Mutating an antibody Fv against the thioesterase YbgC

The target was YbgC, an acyl-CoA thioester hydrolase from Pseudomonadota. The modelled site took in the end of one helix, a neighbouring stretch of sheet, and the helix and tail that close the sequence shown.

Target sequence: MTLRVYYEDTDLAGIVYYANYLKFIERGRTEYVREIGLDQTKLKADQGIVFAVRRVEADYLAPAKFDDVLDVVTTLERASGARLVMRQVVERGGAVLFEALVTLVALSETGAPARLPAEIRQALS

Starting Fv: VH: EVQLQQSGAELVRPGASVKLSCTASGFTFTLNYLHWVKQRPEQGLEWIGRISPGNGKTEYDPSFQGKATITADTSSNTAYLELSSLTSEDTAVYYCTRSNLKLNFYFVYWGQGTSVTVSS VL: DIQMTQSPASLSASVGETVTITCRASGNVSKYVAWYQQKQGKSPQLLVYNTKNLYDGVPSRFSGSGSGTQYSLKINSLQPEDFGSYYCQHGRGSRGYTFGGGTKLEVK

This is the structural model for those sequences.
Amino acid sequence: MTLRVYYEDTDLAGIVYYANYLKFIERGRTEYVREIGLDQTKLKADQGIVFAVRRVEADYLAPAKFDDVLDVVTTLERASGARLVMRQVVERGGAVLFEALVTLVALSETGAPARLPAEIRQALS
Amino acid sequence: EVQLQQSGAELVRPGASVKLSCTASGFTFTLNYLHWVKQRPEQGLEWIGRISPGNGKTEYDPSFQGKATITADTSSNTAYLELSSLTSEDTAVYYCTRSNLKLNFYFVYWGQGTSVTVSS
Amino acid sequence: DIQMTQSPASLSASVGETVTITCRASGNVSKYVAWYQQKQGKSPQLLVYNTKNLYDGVPSRFSGSGSGTQYSLKINSLQPEDFGSYYCQHGRGSRGYTFGGGTKLEVK
């Protein structure tokens, strides 16, 4: 997923404000699940399952600046039980600027952890 | 068991078109990507493109834009590769191949290959 | 786009020898590199992913390494079933996928 840094993403020094990387990688996760063919709205409607972020572990390696073109690369690191751990990397021209491990938990209608949907479990093979 | 069963060998004339098939079983066809790869005789592997069968989105290597068309039919769990305006450079074995969600950048399962021969 | 330059193009070796095949990327590939084996008349098979991780069922005599633009596949103590062609590969989604030119490993 590709994005451009706008003024609204930066602080007075002209670099991306640290918290906005979390917004960038959220867009990356949304596009990742859409592109693999998973409809989160339908999953909620049909099975009552939603995903929530449980944990973010992040490293800020180099700054991004206004008008930079960034790539968000999303990969699945681990999956088990109710959890997905995604590795998300923000790159500029192949250079890594930011890296995170994001833990997602599948939740039921009651807010309790739920087993990963069957279609996801089959796609892990 | 994950399987990718490809259609049989094709002998075709220059200028014609051919449509190859790849039928999937043993995994959720609508999740993740299915890819096509070309291998000419005594040559290496070339990535043609991919499809996400769940949303129909395709991507092609620029060298195959206009040559290859990838489609999928989710009711039959079958992906297709159509090659148009065939020339001798299209004589090759064509593989369908699939990643999985954990190994999404890599080709985990391969079909047996379909030989296409373009002869004048 | 990333190009993968693989060397050598061919290699002759005897059973029991150790060989190394290399792949150079035209830019940083962030360790998203795989290696495939293809025996004559068969489909390619995944050996190594993410530079150094062995795929299920791959013997431990295979090992991958590298970082940045330089990557290698090492085969310790060649077995008769190891002869065939080897390919490196890089890809990370929307920018497509690229294979190295291949290495034909032949019995001496």
């Amino acid at each position: 997923m590709t994005l451009r840094v706008y003024y609204e993403d930066t602080d007075l020094a002209g670099i991306v404000y640290y918290a906005n990387y979390l917004k960038f990688i959220e867009r990356g996760r949304t596009e990742y699940v859409r592109e693999i063919g998973l409809d989160q709205t339908k999953l909620k409607a049909d099975q009552g399952i939603v995903f929530a972020v449980r944990r973010v572990e992040a490293d800020y390696l180099a700054p991004a600046k206004f008008d930079d073109v960034l790539d968000v690369v999303t990969t699945l690191e681990r999956a088990s039980g109710a959890r997905l751990v995604m590795r998300q990397v923000v790159e500029r021209g192949g250079a890594v600027l930011f890296e995170a491990l994001v833990t997602l938990v599948a939740l039921s209608e009651t807010g309790a952890p739920a087993r990963l949907p069957a279609e996801i479990r089959q796609a892990l093979s | 068991e994950v399987q990718l069963q490809q259609s049989g060998a094709e002998l075709v004339r220059p200028g014609a078109s051919v449509k190859l098939s790849c039928t999937a079983s043993g995994f959720t066809f609508t999740l993740n990507y299915l890819h096509w790869v070309k291998q000419r005789p005594e040559q290496g592997l070339e990535w043609i493109g991919r499809i996400s069968p769940g949303n129909g989105k395709t991507e092609y290597d620029p060298s195959f834009q206009g040559k290859a068309t990838i489609t999928a039919d989710t009711s039959s769990n079958t992906a297709y590769l159509e090659l148009s305006s065939l020339t001798s450079e299209d004589t090759a074995v064509y593989y369908c191949t699939r990643s999985n969600l954990k190994l999404n950048f890599y080709f985990v399962y391969w079909g047996q290959g379909t030989s296409v021969t373009v002869s004048s | 786009d990333i190009q993968m330059t693989q060397s050598p193009a061919s290699l002759s070796a005897s059973v029991g020898e150790t060989v190394t095949i290399t792949c150079r990327a035209s830019g940083n590939v962030s360790k998203y590199v795989a290696w495939y084996q293809q025996k004559q008349g068969k489909s390619p098979q995944l050996l190594v992913y993410n530079t150094k991780n062995l795929y299920d069922g791959v013997p431990s005599r295979f090992s991958g390494s590298g970082s940045g633009t330089q990557y290698s596949l090492k085969i310790n103590s060649l077995q008769p079933e190891d002869f065939g062609s080897y390919y490196c590969q890089h890809g990370r989604g929307s920018r497509g996928y690229t294979f190295g030119g291949g290495t034909k490993l032949e019995v001496k």

Residues are numbered sequentially along each chain, without an antibody numbering scheme. All structures and binding outcomes were computed, and none was checked by experiment.

In the starting model, heavy-chain CDR-H1 and CDR-H2 met target R34 to I36, and CDR-H1 also reached the helix around target E119. CDR-H3 lay against target A123 to S125 and strand residues V73 and T75. Each step made one mutation in the parent sequence, meaning the best design up to that point.

Step 1. Heavy-chain S52H replaced a CDR-H2 serine that hydrogen-bonded to the backbone of target E35. Given this mutation, the variant was expected to fall far short of the parent sequence in binding. It could not be placed reliably on the target. A histidine ring may be too large for a spot where a small hydroxyl reached the backbone.

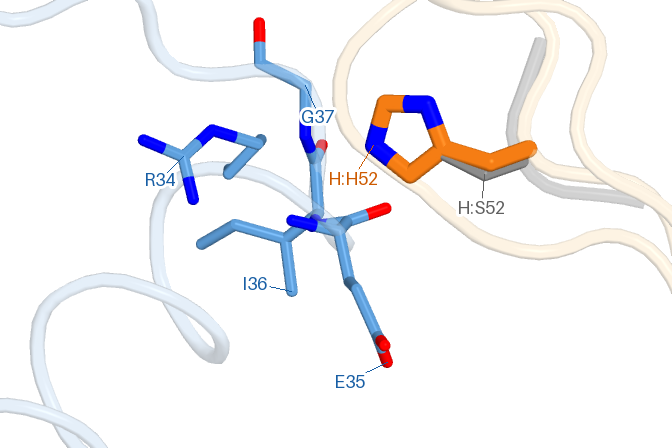
Heavy-chain S52H is laid onto the earlier design's pose, with the old side chain gray, the new one orange and target R34 to G37 blue. Here and below, any dashes link polar atoms that lie close in one sampled model; the text goes by what most predictions agree on, which may be fewer bonds.

Step 2. Heavy-chain K102S shortened a CDR-H3 lysine that rested against target L124. Computationally, the variant bound much less favorably than the parent sequence. Its position on the target was uncertain, but serine probably lacked the carbon chain needed to cover the leucine.

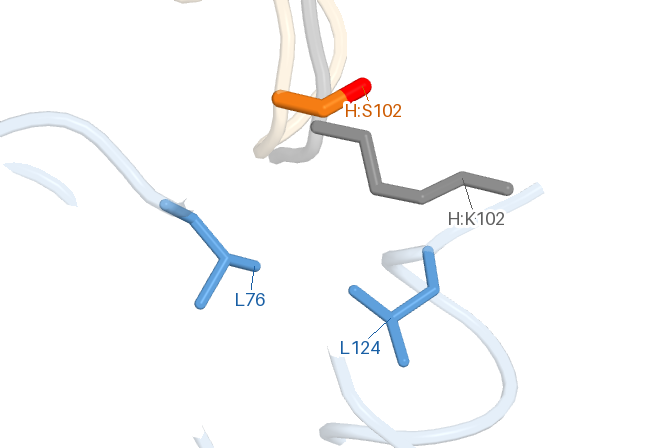
Heavy-chain K102S is shown with target L76 and L124.

Step 3. Heavy-chain N100D altered a CDR-H3 asparagine that touched target L124 and S125 and hydrogen-bonded to the S125 backbone. The prediction: a far worse binder. No dependable model of the complex emerged. Aspartate keeps the shape but trades a hydrogen-bond donor for a negative charge, which may sit badly near backbone carbonyls.

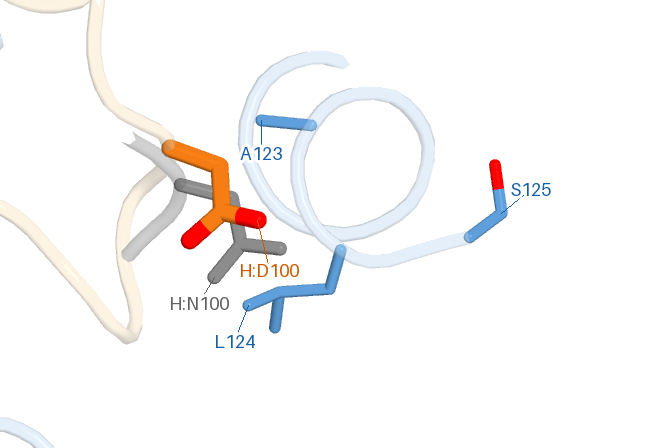
Heavy-chain N100D is shown with target A123, L124 and S125.

Step 4. Heavy-chain Y33F removed the hydroxyl from a CDR-H1 tyrosine that lay against target E35 and hydrogen-bonded to it. The variant was expected to surpass the parent sequence in binding, and Y33F was carried forward. The ring stayed on E35 without the bond, while heavy-chain T28 gained a hydrogen bond to the target E119 backbone and heavy-chain L31 reached target I120. Losing the hydroxyl may have let the loop settle closer to that helix.

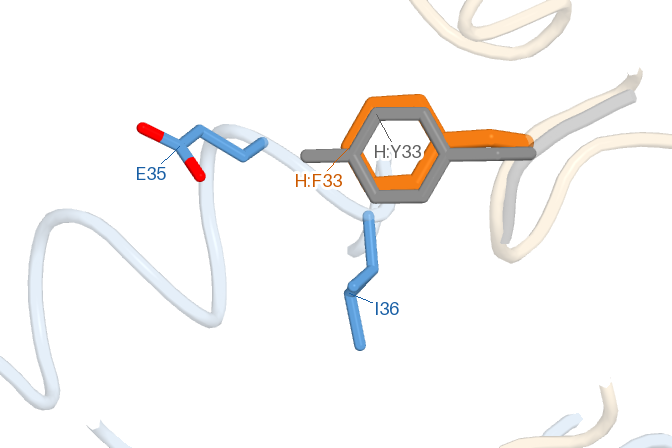
Heavy-chain Y33F is shown with target E35 and I36.

Step 5. Heavy-chain N104Q lengthened a CDR-H3 asparagine that only grazed target Y32. Computationally, the variant bound comparably to the parent sequence, which was retained. Glutamine packed against target Y32 and T75 and hydrogen-bonded to the T74 backbone, so the added contacts did not explain the unchanged result.

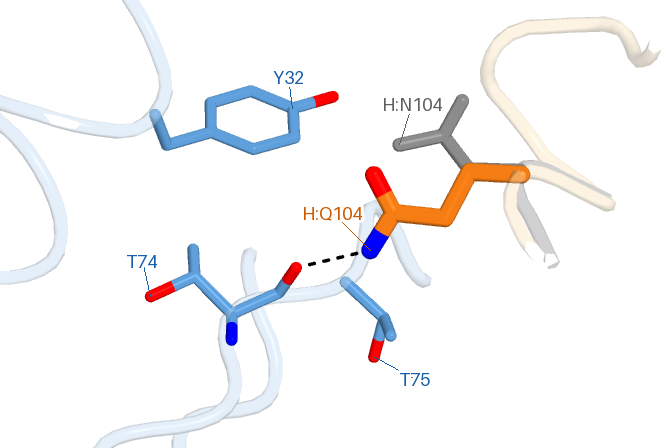
Heavy-chain N104Q is shown with target Y32, T74 and T75.

Step 6. Heavy-chain K102L put leucine in place of the lysine lying on target L124. The prediction: a better binder, and K102L joined the parent sequence. Leucine kept that contact and added target L76 and R78. Together with the serine result, this suggested that the position needed enough nonpolar surface to bridge the target's strand and tail, and could do without a charge.

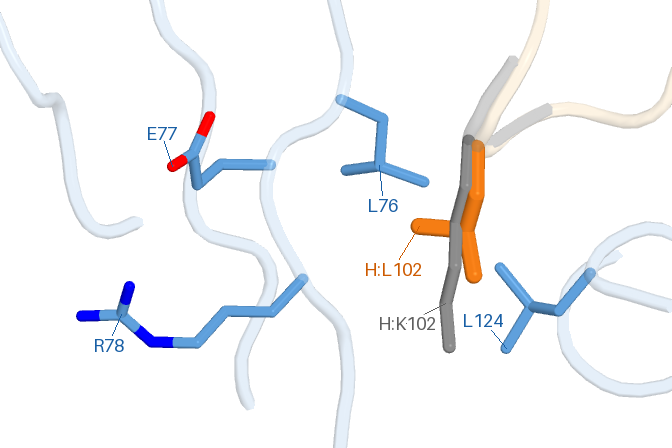
Heavy-chain K102L is shown with target L76, E77, R78 and L124.

Step 7. Heavy-chain N104Q was tried again on the Y33F/K102L background, where the asparagine brushed target Y32 and I36. The variant was expected to roughly equal the parent sequence in binding and was not kept. Glutamine made only glancing contact with target Y32, T74 and T75. The position seemed to accept either amide.

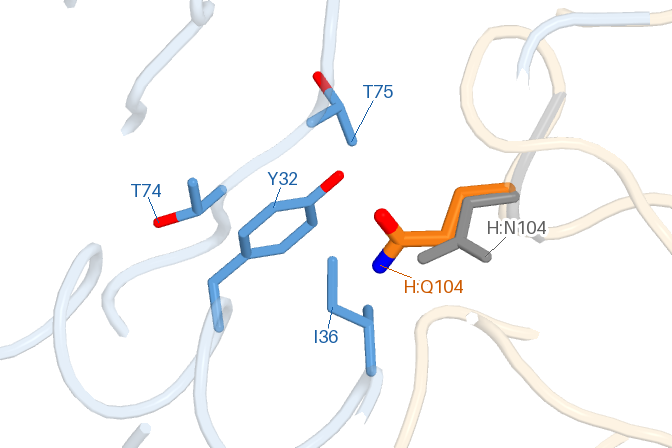
Heavy-chain N104Q is shown with target Y32, I36, T74 and T75.

Step 8. Heavy-chain N32L changed a CDR-H1 residue whose backbone hydrogen-bonded to that of target I36. Computationally, the variant bound unfavorably compared with the parent sequence. Leucine kept the bond and packed against I36, and heavy-chain R50 gained a salt bridge to target E35. However, heavy-chain T28 and S52 lost their bonds to the backbones of target E119 and E35, and heavy-chain L31 left target I120. The new packing probably shifted the surrounding loops.

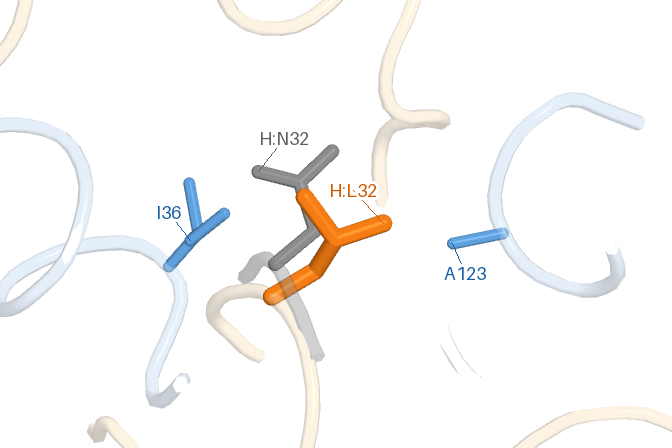
Heavy-chain N32L is shown with target I36 and A123.

Step 9. Heavy-chain N100T replaced the asparagine that, in this parent sequence, lay against target L124 and S125. The prediction: a better binder, and N100T was carried forward. Threonine stayed on S125 and hydrogen-bonded to the L124 backbone. New backbone-to-backbone bonds joined heavy-chain L102 to target L124 and heavy-chain T28 to target Q122. A compact, neutral side chain probably let the target's tail line up along CDR-H3.

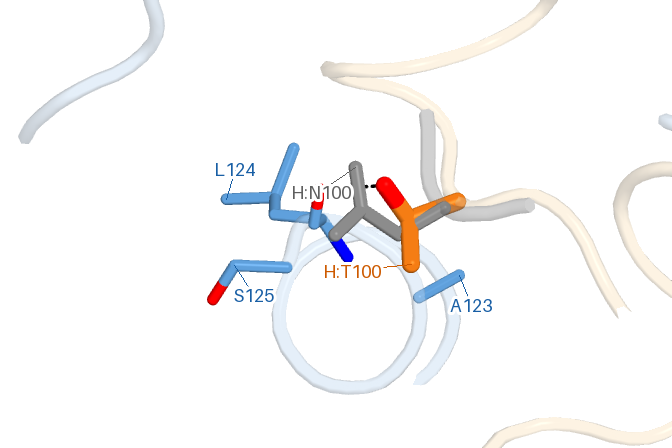
Heavy-chain N100T is shown with target A123, L124 and S125.

Step 10. Heavy-chain R98T replaced an arginine at the base of CDR-H3 that scarcely reached target A123. The variant was expected to fall far short of the parent sequence in binding. Threonine made no lasting contact, and heavy-chain T28 lost its hold on target E119 and Q122. The arginine may have mattered indirectly, by bracing CDR-H1.

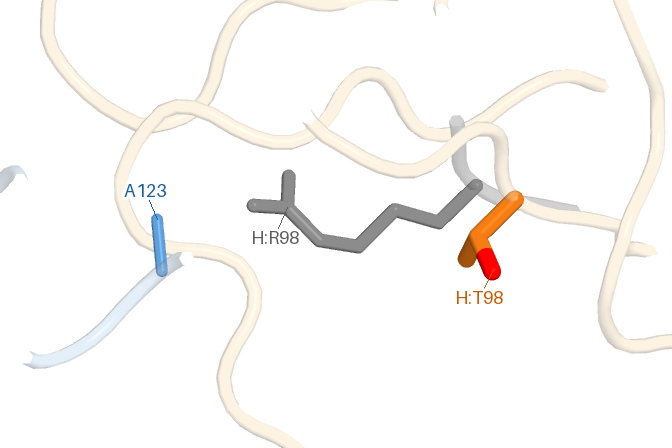
Heavy-chain R98T is shown with target A123.

Step 11. Light-chain Y32H changed a CDR-L1 tyrosine that rested on target V73. Computationally, the variant bound comparably to the parent sequence and was set aside. Histidine had no consistent contact with the target, but light-chain R92 now packed against V73, which may have made up for the loss.

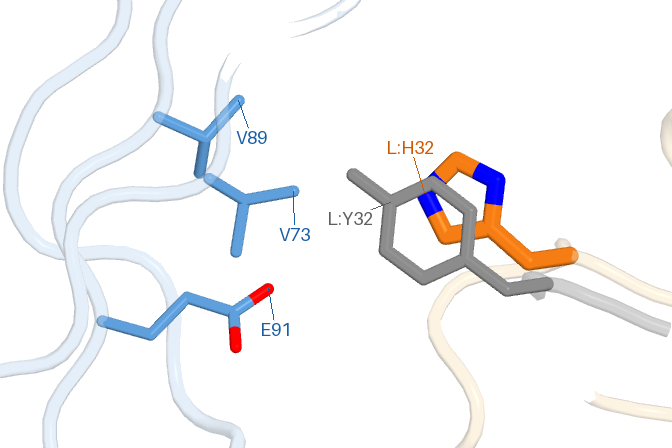
Light-chain Y32H is shown with target V73, V89 and E91.

Step 12. Heavy-chain L101Y enlarged a CDR-H3 leucine that sat among target I36, A123 and L124 and shared a backbone hydrogen bond with A123. The prediction: a far worse binder. The variant had no trustworthy placement on the target. The nonpolar recess was probably fitted too closely to leucine to take a long ring with a polar tip.

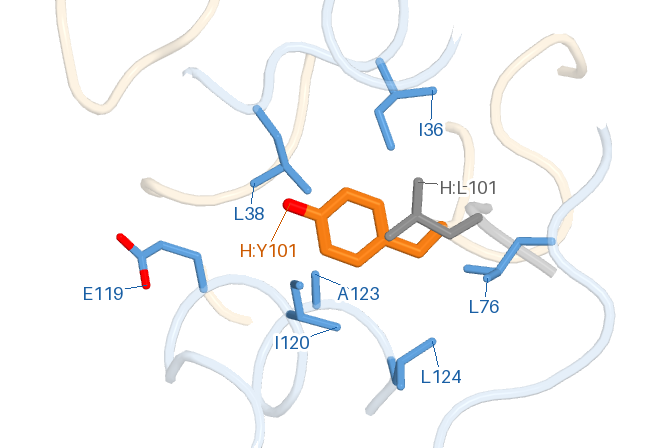
Heavy-chain L101Y is shown with target residues including I36, L38, I120, A123 and L124.

Step 13. Heavy-chain T100Q replaced the threonine that bonded to the target L124 backbone and touched S125. The variant was expected to bind far more weakly than the parent sequence. Glutamine kept only the S125 contact, and the backbone bonds from heavy-chain T28, L101 and L102 to target Q122, A123 and L124 disappeared. Gains elsewhere, including a salt bridge from heavy-chain R50 to target E35, did not compensate. The longer side chain probably pushed the tail out of line.

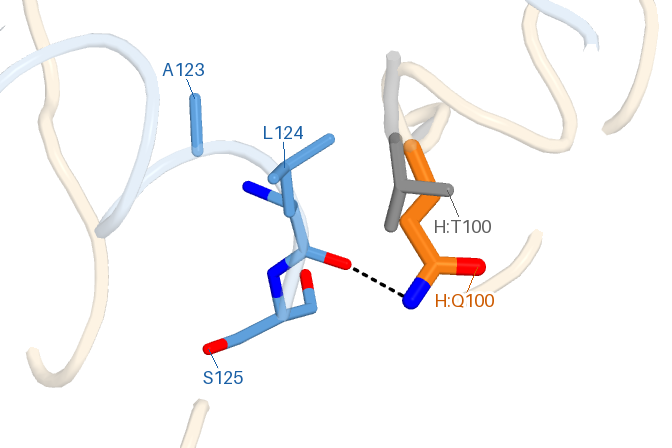
Heavy-chain T100Q is shown with target A123, L124 and S125.

Step 14. Heavy-chain L102W replaced the leucine that touched target L76, R78 and L124 and paired with the L124 backbone. Computationally, the variant bound much less favorably than the parent sequence. Tryptophan touched the same residues plus target E77 and A79, and still bonded to the L124 backbone. Heavy-chain T28 exchanged its backbone pairing with target Q122 for another hydrogen bond to that residue. The contacts did not account for so large a drop, though the bulky ring may have strained the fit.

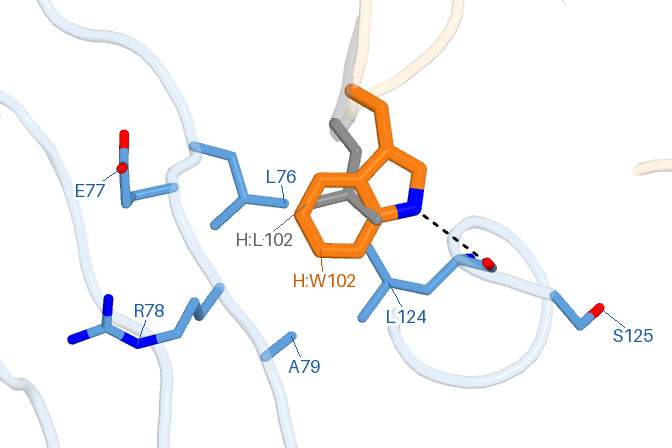
Heavy-chain L102W is shown with target L76 to A79, L124 and S125.

Step 15. Heavy-chain K57E reversed the charge of a CDR-H2 lysine that had paired with target E35 at the start but by now had no stable contact. The prediction: no real change in binding, so the lysine stayed. Glutamate formed a salt bridge with target R34, perhaps too exposed to water to add much.

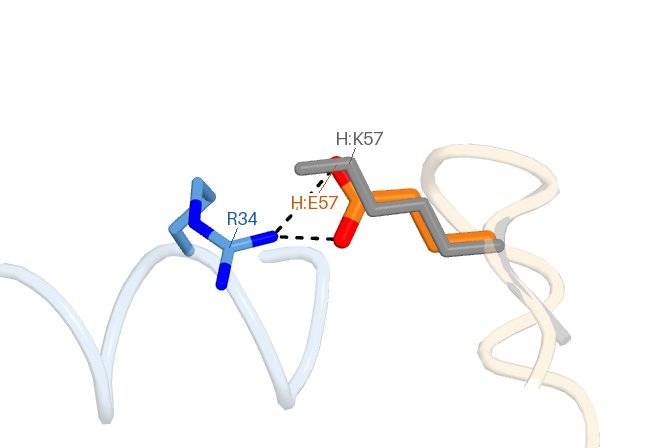
Heavy-chain K57E is shown with target R34.

Step 16. Heavy-chain N55Y replaced a CDR-H2 asparagine that hydrogen-bonded to the target R34 backbone. The variant was expected to about match the parent sequence in binding and was not adopted. Tyrosine lay across target R34 and E35 instead. Heavy-chain K57 regained its salt bridge to E35, but heavy-chain E59 brought a like charge close to that same residue. The gains and losses plausibly cancelled.

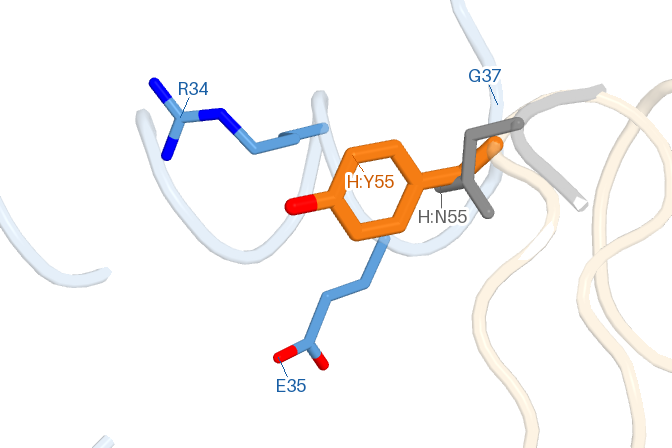
Heavy-chain N55Y is shown with target R34, E35 and G37.

Step 17. Heavy-chain L101I moved the branch point of the leucine that sat among target I36, A123 and L124 and paired with the A123 backbone. Computationally, the variant bound far less favorably than the parent sequence. Isoleucine touched target L76 in place of I36 and lost the A123 bond. Heavy-chain T100 and L102 also lost their bonds to target L124, as did heavy-chain T28 to target Q122. As with tyrosine, shape seemed to be the problem, here even at equal size.

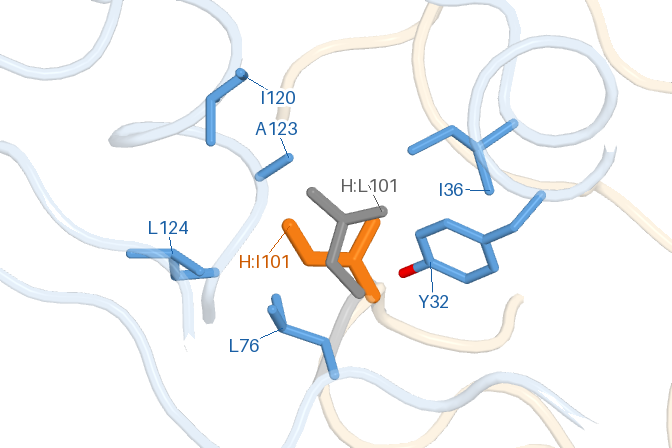
Heavy-chain L101I is shown with target residues including I36, L76, A123 and L124.

The best design carried heavy-chain Y33F/N100T/K102L. It was predicted to bind far better than the starting Fv, and its interface was modelled with confidence.

Final Fv: VH: EVQLQQSGAELVRPGASVKLSCTASGFTFTLNFLHWVKQRPEQGLEWIGRISPGNGKTEYDPSFQGKATITADTSSNTAYLELSSLTSEDTAVYYCTRSTLLLNFYFVYWGQGTSVTVSS VL: DIQMTQSPASLSASVGETVTITCRASGNVSKYVAWYQQKQGKSPQLLVYNTKNLYDGVPSRFSGSGSGTQYSLKINSLQPEDFGSYYCQHGRGSRGYTFGGGTKLEVK

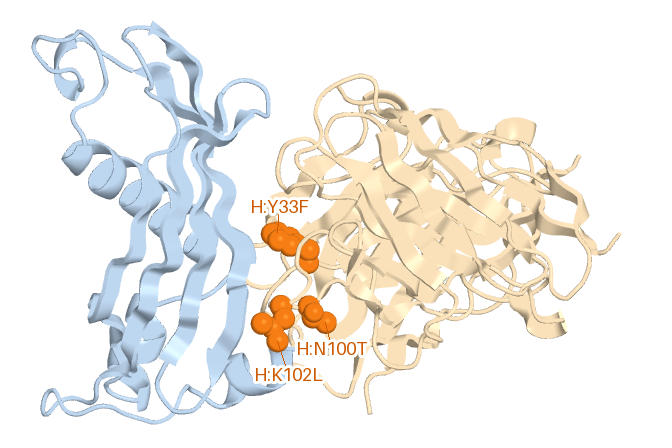
The final complex is shown with the target pale blue, the binder pale orange and the side chains that differ from the start as orange spheres.

Overall, the predictions favored a CDR-H3 that ran along the backbone of target A123 to S125 and filled the nonpolar surface beside it. At heavy-chain 100 they favored small, neutral threonine over asparagine, and strongly disfavored aspartate and glutamine. At heavy-chain 101 they favored leucine against target I36, A123 and L124, with neither isoleucine nor tyrosine able to substitute. At heavy-chain 102 they favored a medium-sized nonpolar side chain against target L76, R78 and L124, with serine apparently too small and tryptophan too large.

Near target E35 and I36, the predictions favored phenylalanine at heavy-chain 33, asparagine at 32 and a small serine at 52. They also favored keeping heavy-chain R98, possibly because it helped hold heavy-chain T28 against target E119 and Q122. Heavy-chain 55, 57 and 104 and light-chain 32 tolerated the mutations tried. The packing of heavy-chain L31 and F105 went untested, as did the salt bridges from light-chain R92 and R95 to target E91 and D71. The main thing the predictions advised against was adding bulk or side-chain contacts at the cost of hydrogen bonds to the target's backbone.